The starting design was a 91-residue helical minibinder against NuoE, a subunit of NADH-quinone oxidoreductase. All structures and outcomes described here were computed predictions for the binding interface, not measurements.

Target sequence: MELDKVDEIIDGYVGEEGILIQLLLDIQSELNWIPKEALERISERLKIPVSQIYRIASFYKAMSLTPRGKHIINVCLGTACHVRGGQRIMDRAKELLGIKEGETTPDMKFTLERVNCLGCCALGPVVVVDGEYHGKVAPAKVEKTLKSYD

Starting design: GMSYKERILEAYNEVGKEVEKKLEKQGKGKVSAEELAFLMTKEIKKRLKDDKKFYKLMFFMVNAAAENIPSDEVTLEEFMNHLMEDAKIFL

Here is the predicted structure of the unmutated complex.
């Protein structure tokens, strides 16, 4: 666990209100998940009960309190992307990775997640890997897309 | 001044009014929560071009609200009630 990076992120929020969601999302972006030690460090630094921090982190499906893969794959299954074949993209990803939606490959390389709206329906179907957007992905291109990530 | 929480709630209210105008123009009373989230996201982007922290948080909460509403037939009022309550609880 890199508490130095956690502390650096916390430093950016000291003295501000209504910041727990953003703080937790920033930590997850840096570490791929939210370790228990990070929750405890926030509690220590910002004088917020750990139960309050845990309540937020456990409420949101987009926040993970368990380790995730090296690469995070988000497949858009919102209405617009669904019409453009987003489910076929998800099905292909499941097949290639041998896992279900919300799961992580045994080698800890990929975590496969769905997302409902990315705000970019003109690009659909959309797959996002580590924040990198791949628009107009056809099922035949999924394997090539994923293999570009080591 | 206005607190961070109050700014977010006010921004959601302003965005909601613009989405309401679009839905009325289209003659739509109920749509999917995902469509409402999409419309709100577009409006949020227009209003918060250079305020990345604000935009990311608002985008996150709008989509989380849509995921928690398992209906294809939702009024904007119903969607906004869920969104605003989440913001009041967690911000």
């Amino acid at each position: 666990m890199e508490l130095d990076k956690v502390d650096e992120i916390i430093d950016g929020y000291v003295g501000e209100e209504g910041i727990l969601i953003q703080l937790l999302l920033d930590i997850q972006s840096e570490l791929n998940w939210i370790p228990k030690e990070a929750l405890e460090r926030i509690s220590e630094r910002l004088k917020i009960p750990v139960s309050q921090i845990y309540r937020i982190a456990s409420f949101y499906k987009a926040m993970s309190l368990t380790p995730r893969g090296k690469h995070i794959i988000n497949v858009c299954l919102g209405t617009a992307c669904h019409v453009r074949g987003g489910q076929r993209i998800m099905d292909r990803a499941k097949e290639l990775l041998g896992i279900k939606e919300g799961e992580t490959t045994p080698d800890m390389k990929f975590t496969l997640e769905r997302v409902n709206c990315l705000g970019c329906c003109a690009l659909g179907p959309v797959v996002v890997v580590d924040g990198e957007y791949h628009g107009k992905v056809a099922p035949a291109k999924v394997e090539k897309t994923l293999k570009s990530y080591d | 001044g206005m607190s961070y929480k109050e700014r977010i709630l006010e921004a959601y209210n302003e965005v909601g009014k613009e989405v309401e105008k679009k839905l009325e123009k289209q003659g739509k009373g109920k749509v999917s929560a995902e469509e409402l989230a999409f419309l709100m996201t577009k409006e949020i982007k227009k209003r918060l071009k250079d305020d990345k922290k604000f935009y990311k948080l608002m985008f996150f909460m709008v989509n989380a609200a849509a995921e928690n509403i398992p209906s294809d037939e939702v009024t904007l009022e119903e969607f906004m009630n869920h969104l605003m309550e989440d913001a009041k609880i967690f911000l």

On the binder's third helix, Leu57, Phe60, Met61 and Ala64 covered a largely hydrophobic target surface that included Ile21, Leu25 and Tyr60. From the fourth helix, binder Phe90 rested against target Ile56, Phe59 and Tyr60. Binder Phe38, Lys45, Phe59 and Asn63 met the target loop running from Cys117 to Cys121, while binder Tyr4 and Glu34 hydrogen-bonded to target Gln22 and Thr79, respectively. Each step altered the best design so far, called the reference.

## Step 1: positions 38 and 91

Tyrosine was put in place of Phe38, which lay against target Cys117 and Cys121, and threonine in place of Leu91, which grazed target Gly18 and Ile21. The variant was predicted to bind much like the reference and was not kept. Tyr38 found no stable partner, and binder Lys45 and Asn63 lost their loop contacts, suggesting that these interactions contributed little here.

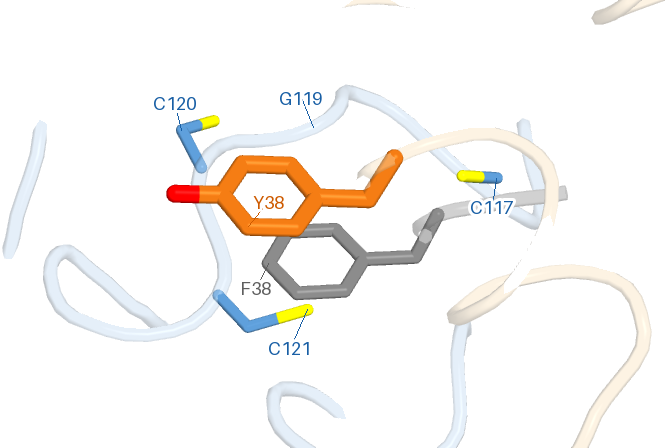
Tyrosine in place of Phe38 near target Cys117 and Cys121, with the old side chain gray, the new one orange and target residues blue. Each close-up shows one of several predicted models, with close polar atoms joined by dashes; only those that persist from model to model count as bonds in the text.

## Step 2: positions 3 and 90

Lysine went in place of Ser3, which had no regular target contact, and glutamate in place of Phe90, which touched target Ile56, Phe59 and Tyr60. Predicted binding was worse, and the reference stood. Glu90 formed a salt bridge with target Arg55, which probably could not compensate for the ring's lost hydrophobic packing.

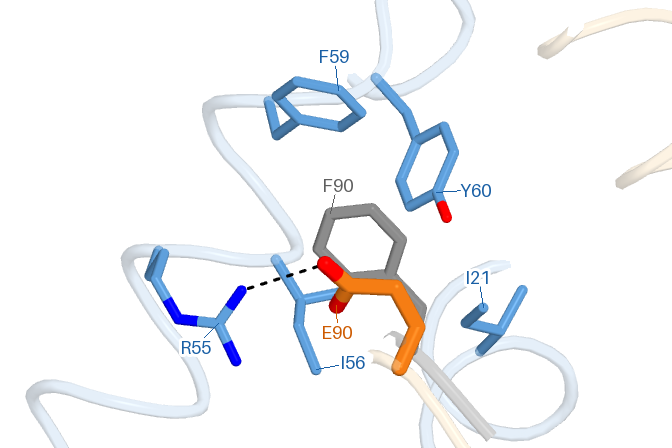
Glutamate in place of Phe90, with target Arg55, Ile56, Phe59 and Tyr60.

## Step 3: positions 57 and 90

This step combined methionine in place of Leu57, a neighbor of target Ile21 and Gln22, with valine in place of Phe90 at the target's aromatic patch, Phe59 and Tyr60. The variant was computed to bind far less favorably and was discarded. It could not be placed reliably on the target, so no contacts were available to explain the loss.

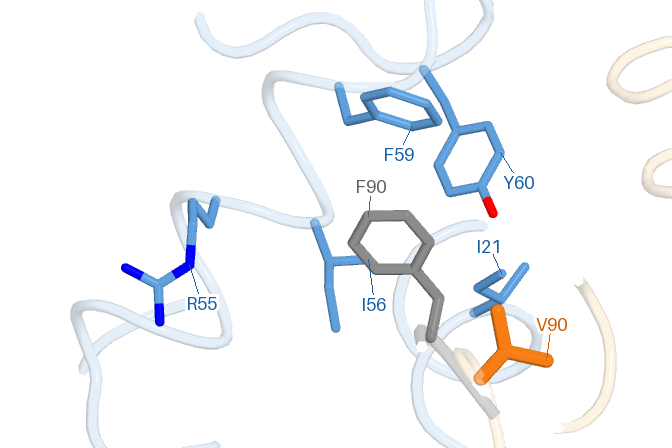
Valine in place of Phe90, with target Ile56, Phe59 and Tyr60.

## Step 4: positions 67 and 90

Aspartate was introduced in place of Glu67, which brushed target Lys61 and Asn116, and isoleucine in place of Phe90 at the aromatic patch. The variant was predicted to bind far more loosely and was dropped. Its pose was uncertain, but the result hinted that hydrophobicity alone was insufficient at position 90.

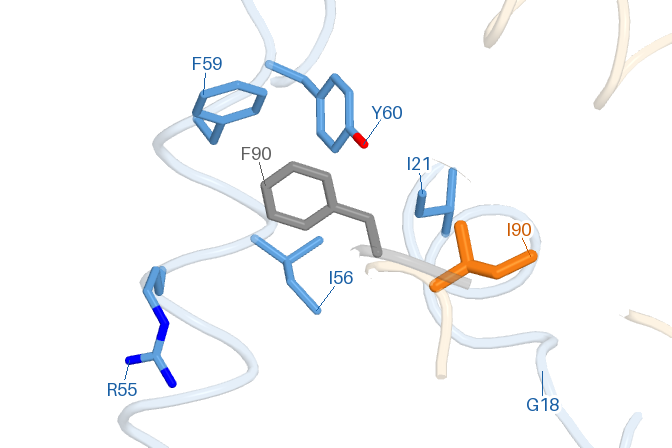
Isoleucine in place of Phe90, with target Ile21, Ile56, Phe59 and Tyr60.

## Step 5: positions 60 and 89

Proline went in place of Phe60, which contacted target Ile21, Leu25, Tyr60, Ala62 and Met63, and tyrosine in place of Ile89, which had no stable partner. Modelled binding was far worse, and neither was kept. No dependable pose emerged. Proline lacks a backbone amide hydrogen and may have disrupted the third helix.

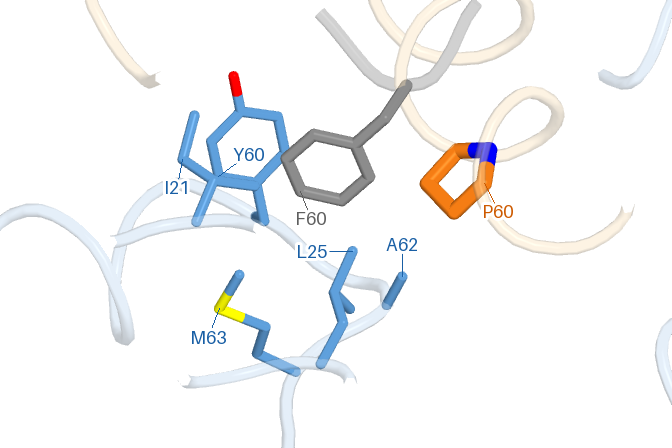
Proline in place of Phe60, with target Ile21, Leu25 and Tyr60.

## Step 6: positions 89 and 90

The substitutions were arginine in place of the unengaged Ile89 and tyrosine in place of Phe90 at the aromatic patch. Simulations predicted that the variant would bind about as favorably as the reference, which was retained. Arg89 found no partner, while Tyr90 preserved the packing against target Ile56, Phe59 and Tyr60, consistent with a preference for a flat ring there.

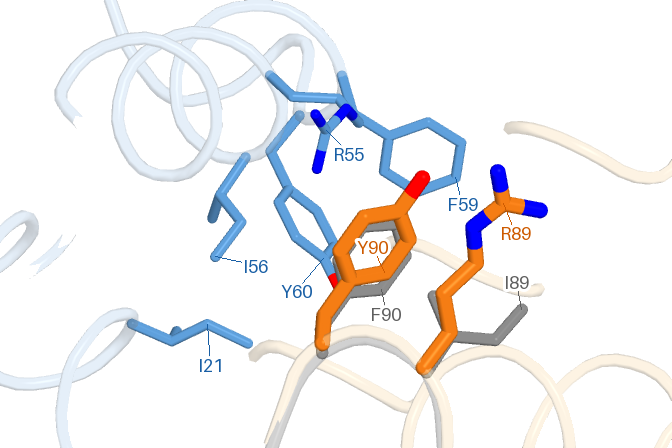
Tyrosine in place of Phe90 and arginine in place of Ile89, with target Ile56, Phe59 and Tyr60.

## Step 7: positions 4 and 53

Glutamine was put in place of Tyr4, which packed against and hydrogen-bonded to target Gln22, and leucine in place of Lys53, which skimmed target Tyr13 and Gln22. The variant was predicted to bind more loosely and was set aside. Gln4 bonded to the backbone of target Gly18, and Leu53 leaned on target Gln22. Losing either the ring or the positive charge could have been responsible.

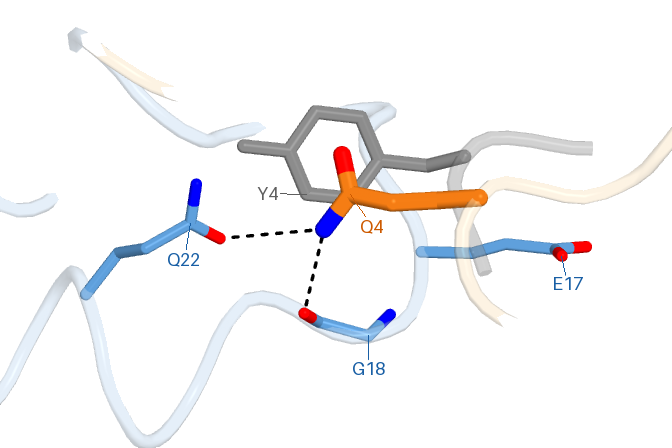
Glutamine in place of Tyr4, with target Gly18 and Gln22.

## Step 8: positions 59 and 90

Tyrosine in place of binder Phe59, which rested on target Leu118, accompanied isoleucine in place of Phe90 at the aromatic patch. Computed binding was far worse, leaving the reference unchanged. The pose was unresolved, as in step 4, making the shared isoleucine the likelier cause.

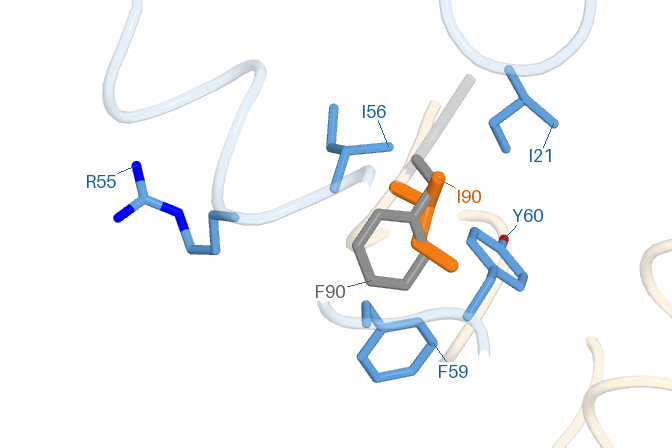
Isoleucine in place of Phe90, with target Ile56, Phe59 and Tyr60.

## Step 9: positions 53 and 90

Asparagine went in place of Lys53, in light contact with target Tyr13 and Gln22, and valine in place of Phe90 at the aromatic patch. In the modelled complex, the variant bound far less favorably, and it was rejected. Again, a branched aliphatic residue at position 90 coincided with an unreliable pose, perhaps because it could not cover the same surface as a ring.

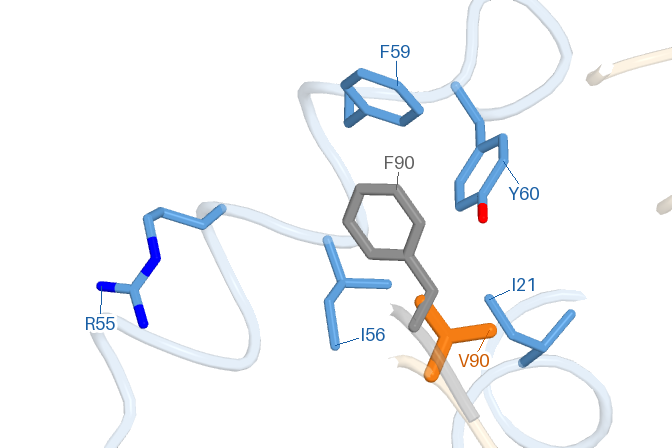
Valine in place of Phe90, with target Arg55, Ile56, Phe59 and Tyr60.

## Step 10: positions 38 and 60

Histidine was introduced in place of Phe38, beside target Cys117 and Cys121, and valine in place of Phe60, on the surface around target Leu25. The variant was predicted to bind more tightly and became the reference.

His38 kept both cysteine contacts, and Val60 retained target Leu25, Tyr60 and Ala62. Binder Tyr4 gained contact with target Ile19, and binder Lys53 formed a salt bridge with target Asp26, although binder Lys45 and Asn63 lost their loop contacts. The smaller valine may have let the helix settle differently, but neither substitution was tested alone.

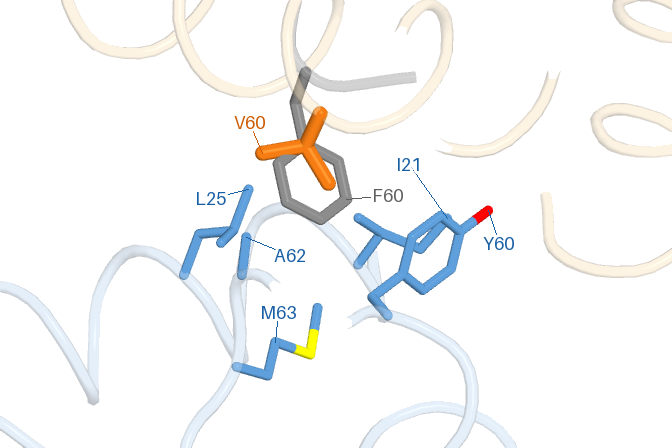
Valine in place of Phe60, with target Leu25, Tyr60 and Ala62.

## Step 11: positions 64 and 89

Glycine went in place of Ala64, which touched target Tyr60, and leucine in place of Ile89, which lacked a lasting contact. Predicted binding was better, and both were carried forward. Gly64 only grazed the aromatic patch and Leu89 brushed target Gln52 and Arg55, while binder Asp86 gained packing against target Phe59. Removing a methyl group possibly allowed a closer fit, though these light contacts did not establish the cause.

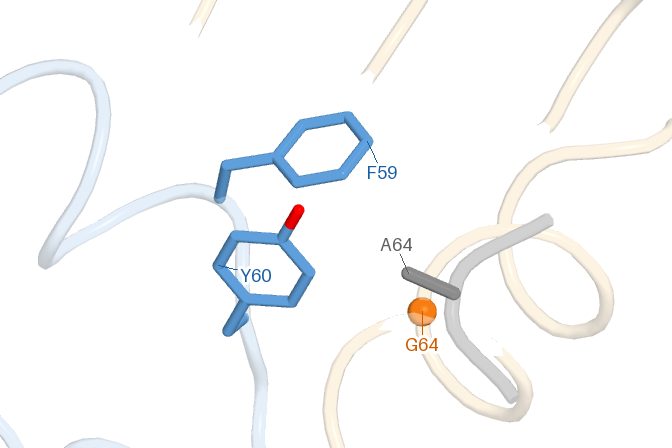
Glycine in place of Ala64, with target Phe59 and Tyr60.

## Step 12: positions 34, 37, 41 and 56

The second helix received aspartate in place of Glu34, which bonded to the backbone of target Thr79; leucine in place of the unengaged Ala37; and isoleucine in place of Thr41, which touched target Cys117 and Leu118. The third received arginine in place of Lys56, which skimmed target Leu25. The variant was predicted to bind more favorably, and it became the reference.

Asp34 lost the hydrogen bond, but Leu37 packed against target Asn116 and Cys117, and Ile41 against target Cys117 and Gly119. Binder His38 reached target Ala80, and binder Lys45 regained its bond to the backbone of target Gly119. Arg56 lay along target Leu25, hydrogen-bonded to target Gln22 and formed a salt bridge with target Asp26. Fuller nonpolar coverage of the loop and arginine's longer reach plausibly both helped.

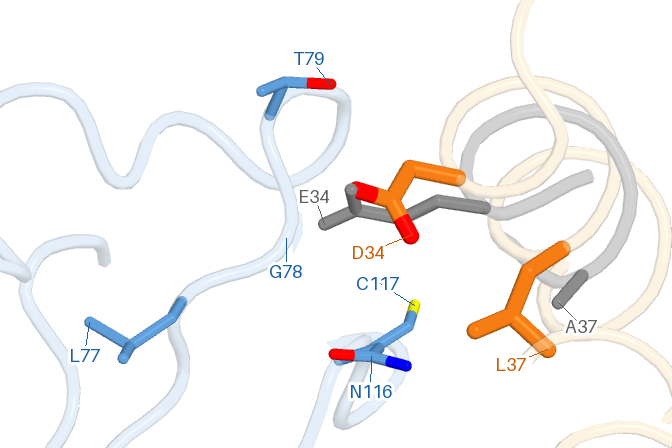
Aspartate in place of Glu34 and leucine in place of Ala37, with target Thr79, Asn116 and Cys117.

## Step 13: positions 48 and 59

Glutamine was put in place of Leu48, a loop residue without a target partner, and lysine in place of binder Phe59, which covered target Cys117 and Leu118. The variant was predicted to bind much like the reference and was not adopted. Lys59 hydrogen-bonded to the backbone of target Leu118, perhaps offsetting the lost packing.

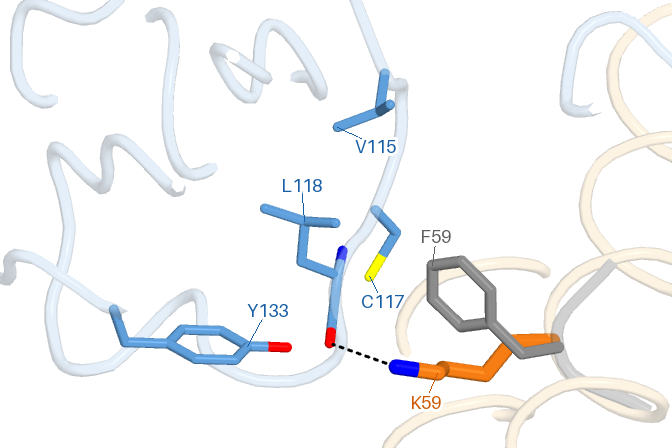
Lysine in place of binder Phe59, with target Cys117 and Leu118.

## Step 14: positions 5, 57, 60 and 63

Glutamate went in place of Leu57, which touched target Ile21 and Gln22, and asparagine in place of Val60, which touched target Leu25, Tyr60 and Ala62. With them came isoleucine in place of Lys5 and serine in place of Asn63, residues that had grazed target Glu17 and target Val115 to Cys117, respectively. Modelled binding was far worse, and the reference stood.

The binder shifted, with Glu57 bonding to the target backbone from Leu20 to Gln22 and Asn60 moving to target Ile21 and Gln22. Ile5 and Ser63 made no lasting contacts. Despite the new hydrogen bonds, polar groups probably suited this hydrophobic surface poorly because burying them strips away their water.

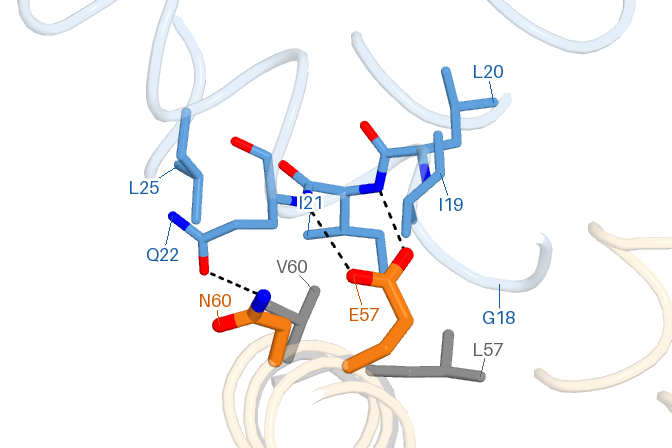
Glutamate in place of Leu57 and asparagine in place of Val60 near target Ile21, Gln22 and Leu25, with the old binder overlaid on the new pose.

## Step 15: positions 64 and 90

Isoleucine went in place of Gly64, which brushed the aromatic patch, and valine in place of Phe90, which covered that patch and target Arg55 and Ile56. The variant was computed to bind far less favorably and was discarded. Ile64 pressed on the patch, whereas Val90 reached only target Ile21 and Ile56, and binder His38, Lys45 and Asp86 lost contacts. Crowding at position 64 may have compounded the loss of the ring.

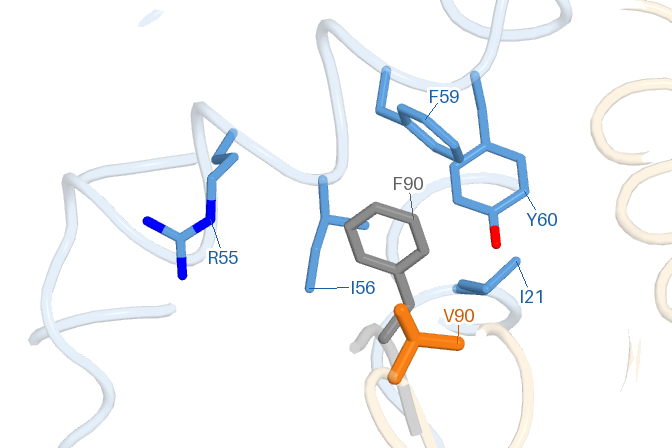
Valine in place of Phe90, with target Ile21, Ile56, Phe59 and Tyr60.

## Step 16: positions 53 and 59

Arginine was introduced in place of Lys53, which paired with target Asp26, and methionine in place of binder Phe59, which lay on target Cys117 and Leu118. Predicted binding was essentially unaffected, and neither was kept. Arg53 exchanged the salt bridge for a hydrogen bond to target Tyr13, and Met59 still touched target Leu118, suggesting roughly even trades.

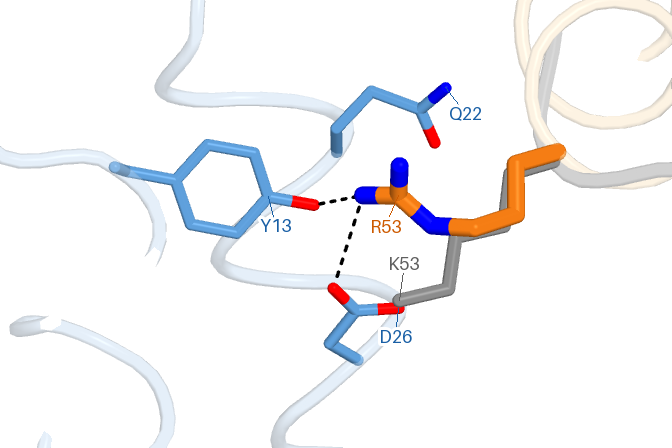
Arginine in place of Lys53, with target Tyr13, Gln22 and Asp26.

## The best design and the target's preferences

The best design came from step 12 and included the substitutions from steps 10 and 11. It was predicted to bind far better than the starting design, with a confidently modelled interface.

Final sequence: GMSYKERILEAYNEVGKEVEKKLEKQGKGKVSADELLHLMIKEIKKRLKDDKKFYRLMFVMVNGAAENIPSDEVTLEEFMNHLMEDAKLFL

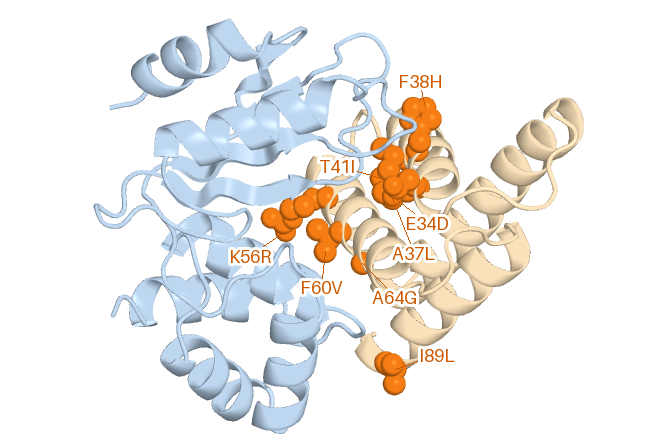
The final complex, with the target pale blue, the binder pale orange and side chains that differ from the start as orange spheres.

The predictions favored an aromatic residue, phenylalanine or tyrosine, at binder position 90 against target Ile56, Phe59 and Tyr60. Along the third helix, they favored nonpolar Leu57 and Val60, minimal bulk at position 64, and basic residues at 53 and 56 near target Gln22 and Asp26. The target's cysteine-rich loop was best served by binder Leu37, His38, Ile41 and Lys45, while binder position 59 tolerated lysine or methionine.

Because substitutions always came in groups, these individual preferences remained inferences. The predictions argued against valine, isoleucine or glutamate at binder position 90, proline at 60, polar residues at 57 and 60, and possibly a large side chain at 64 or the loss of Tyr4.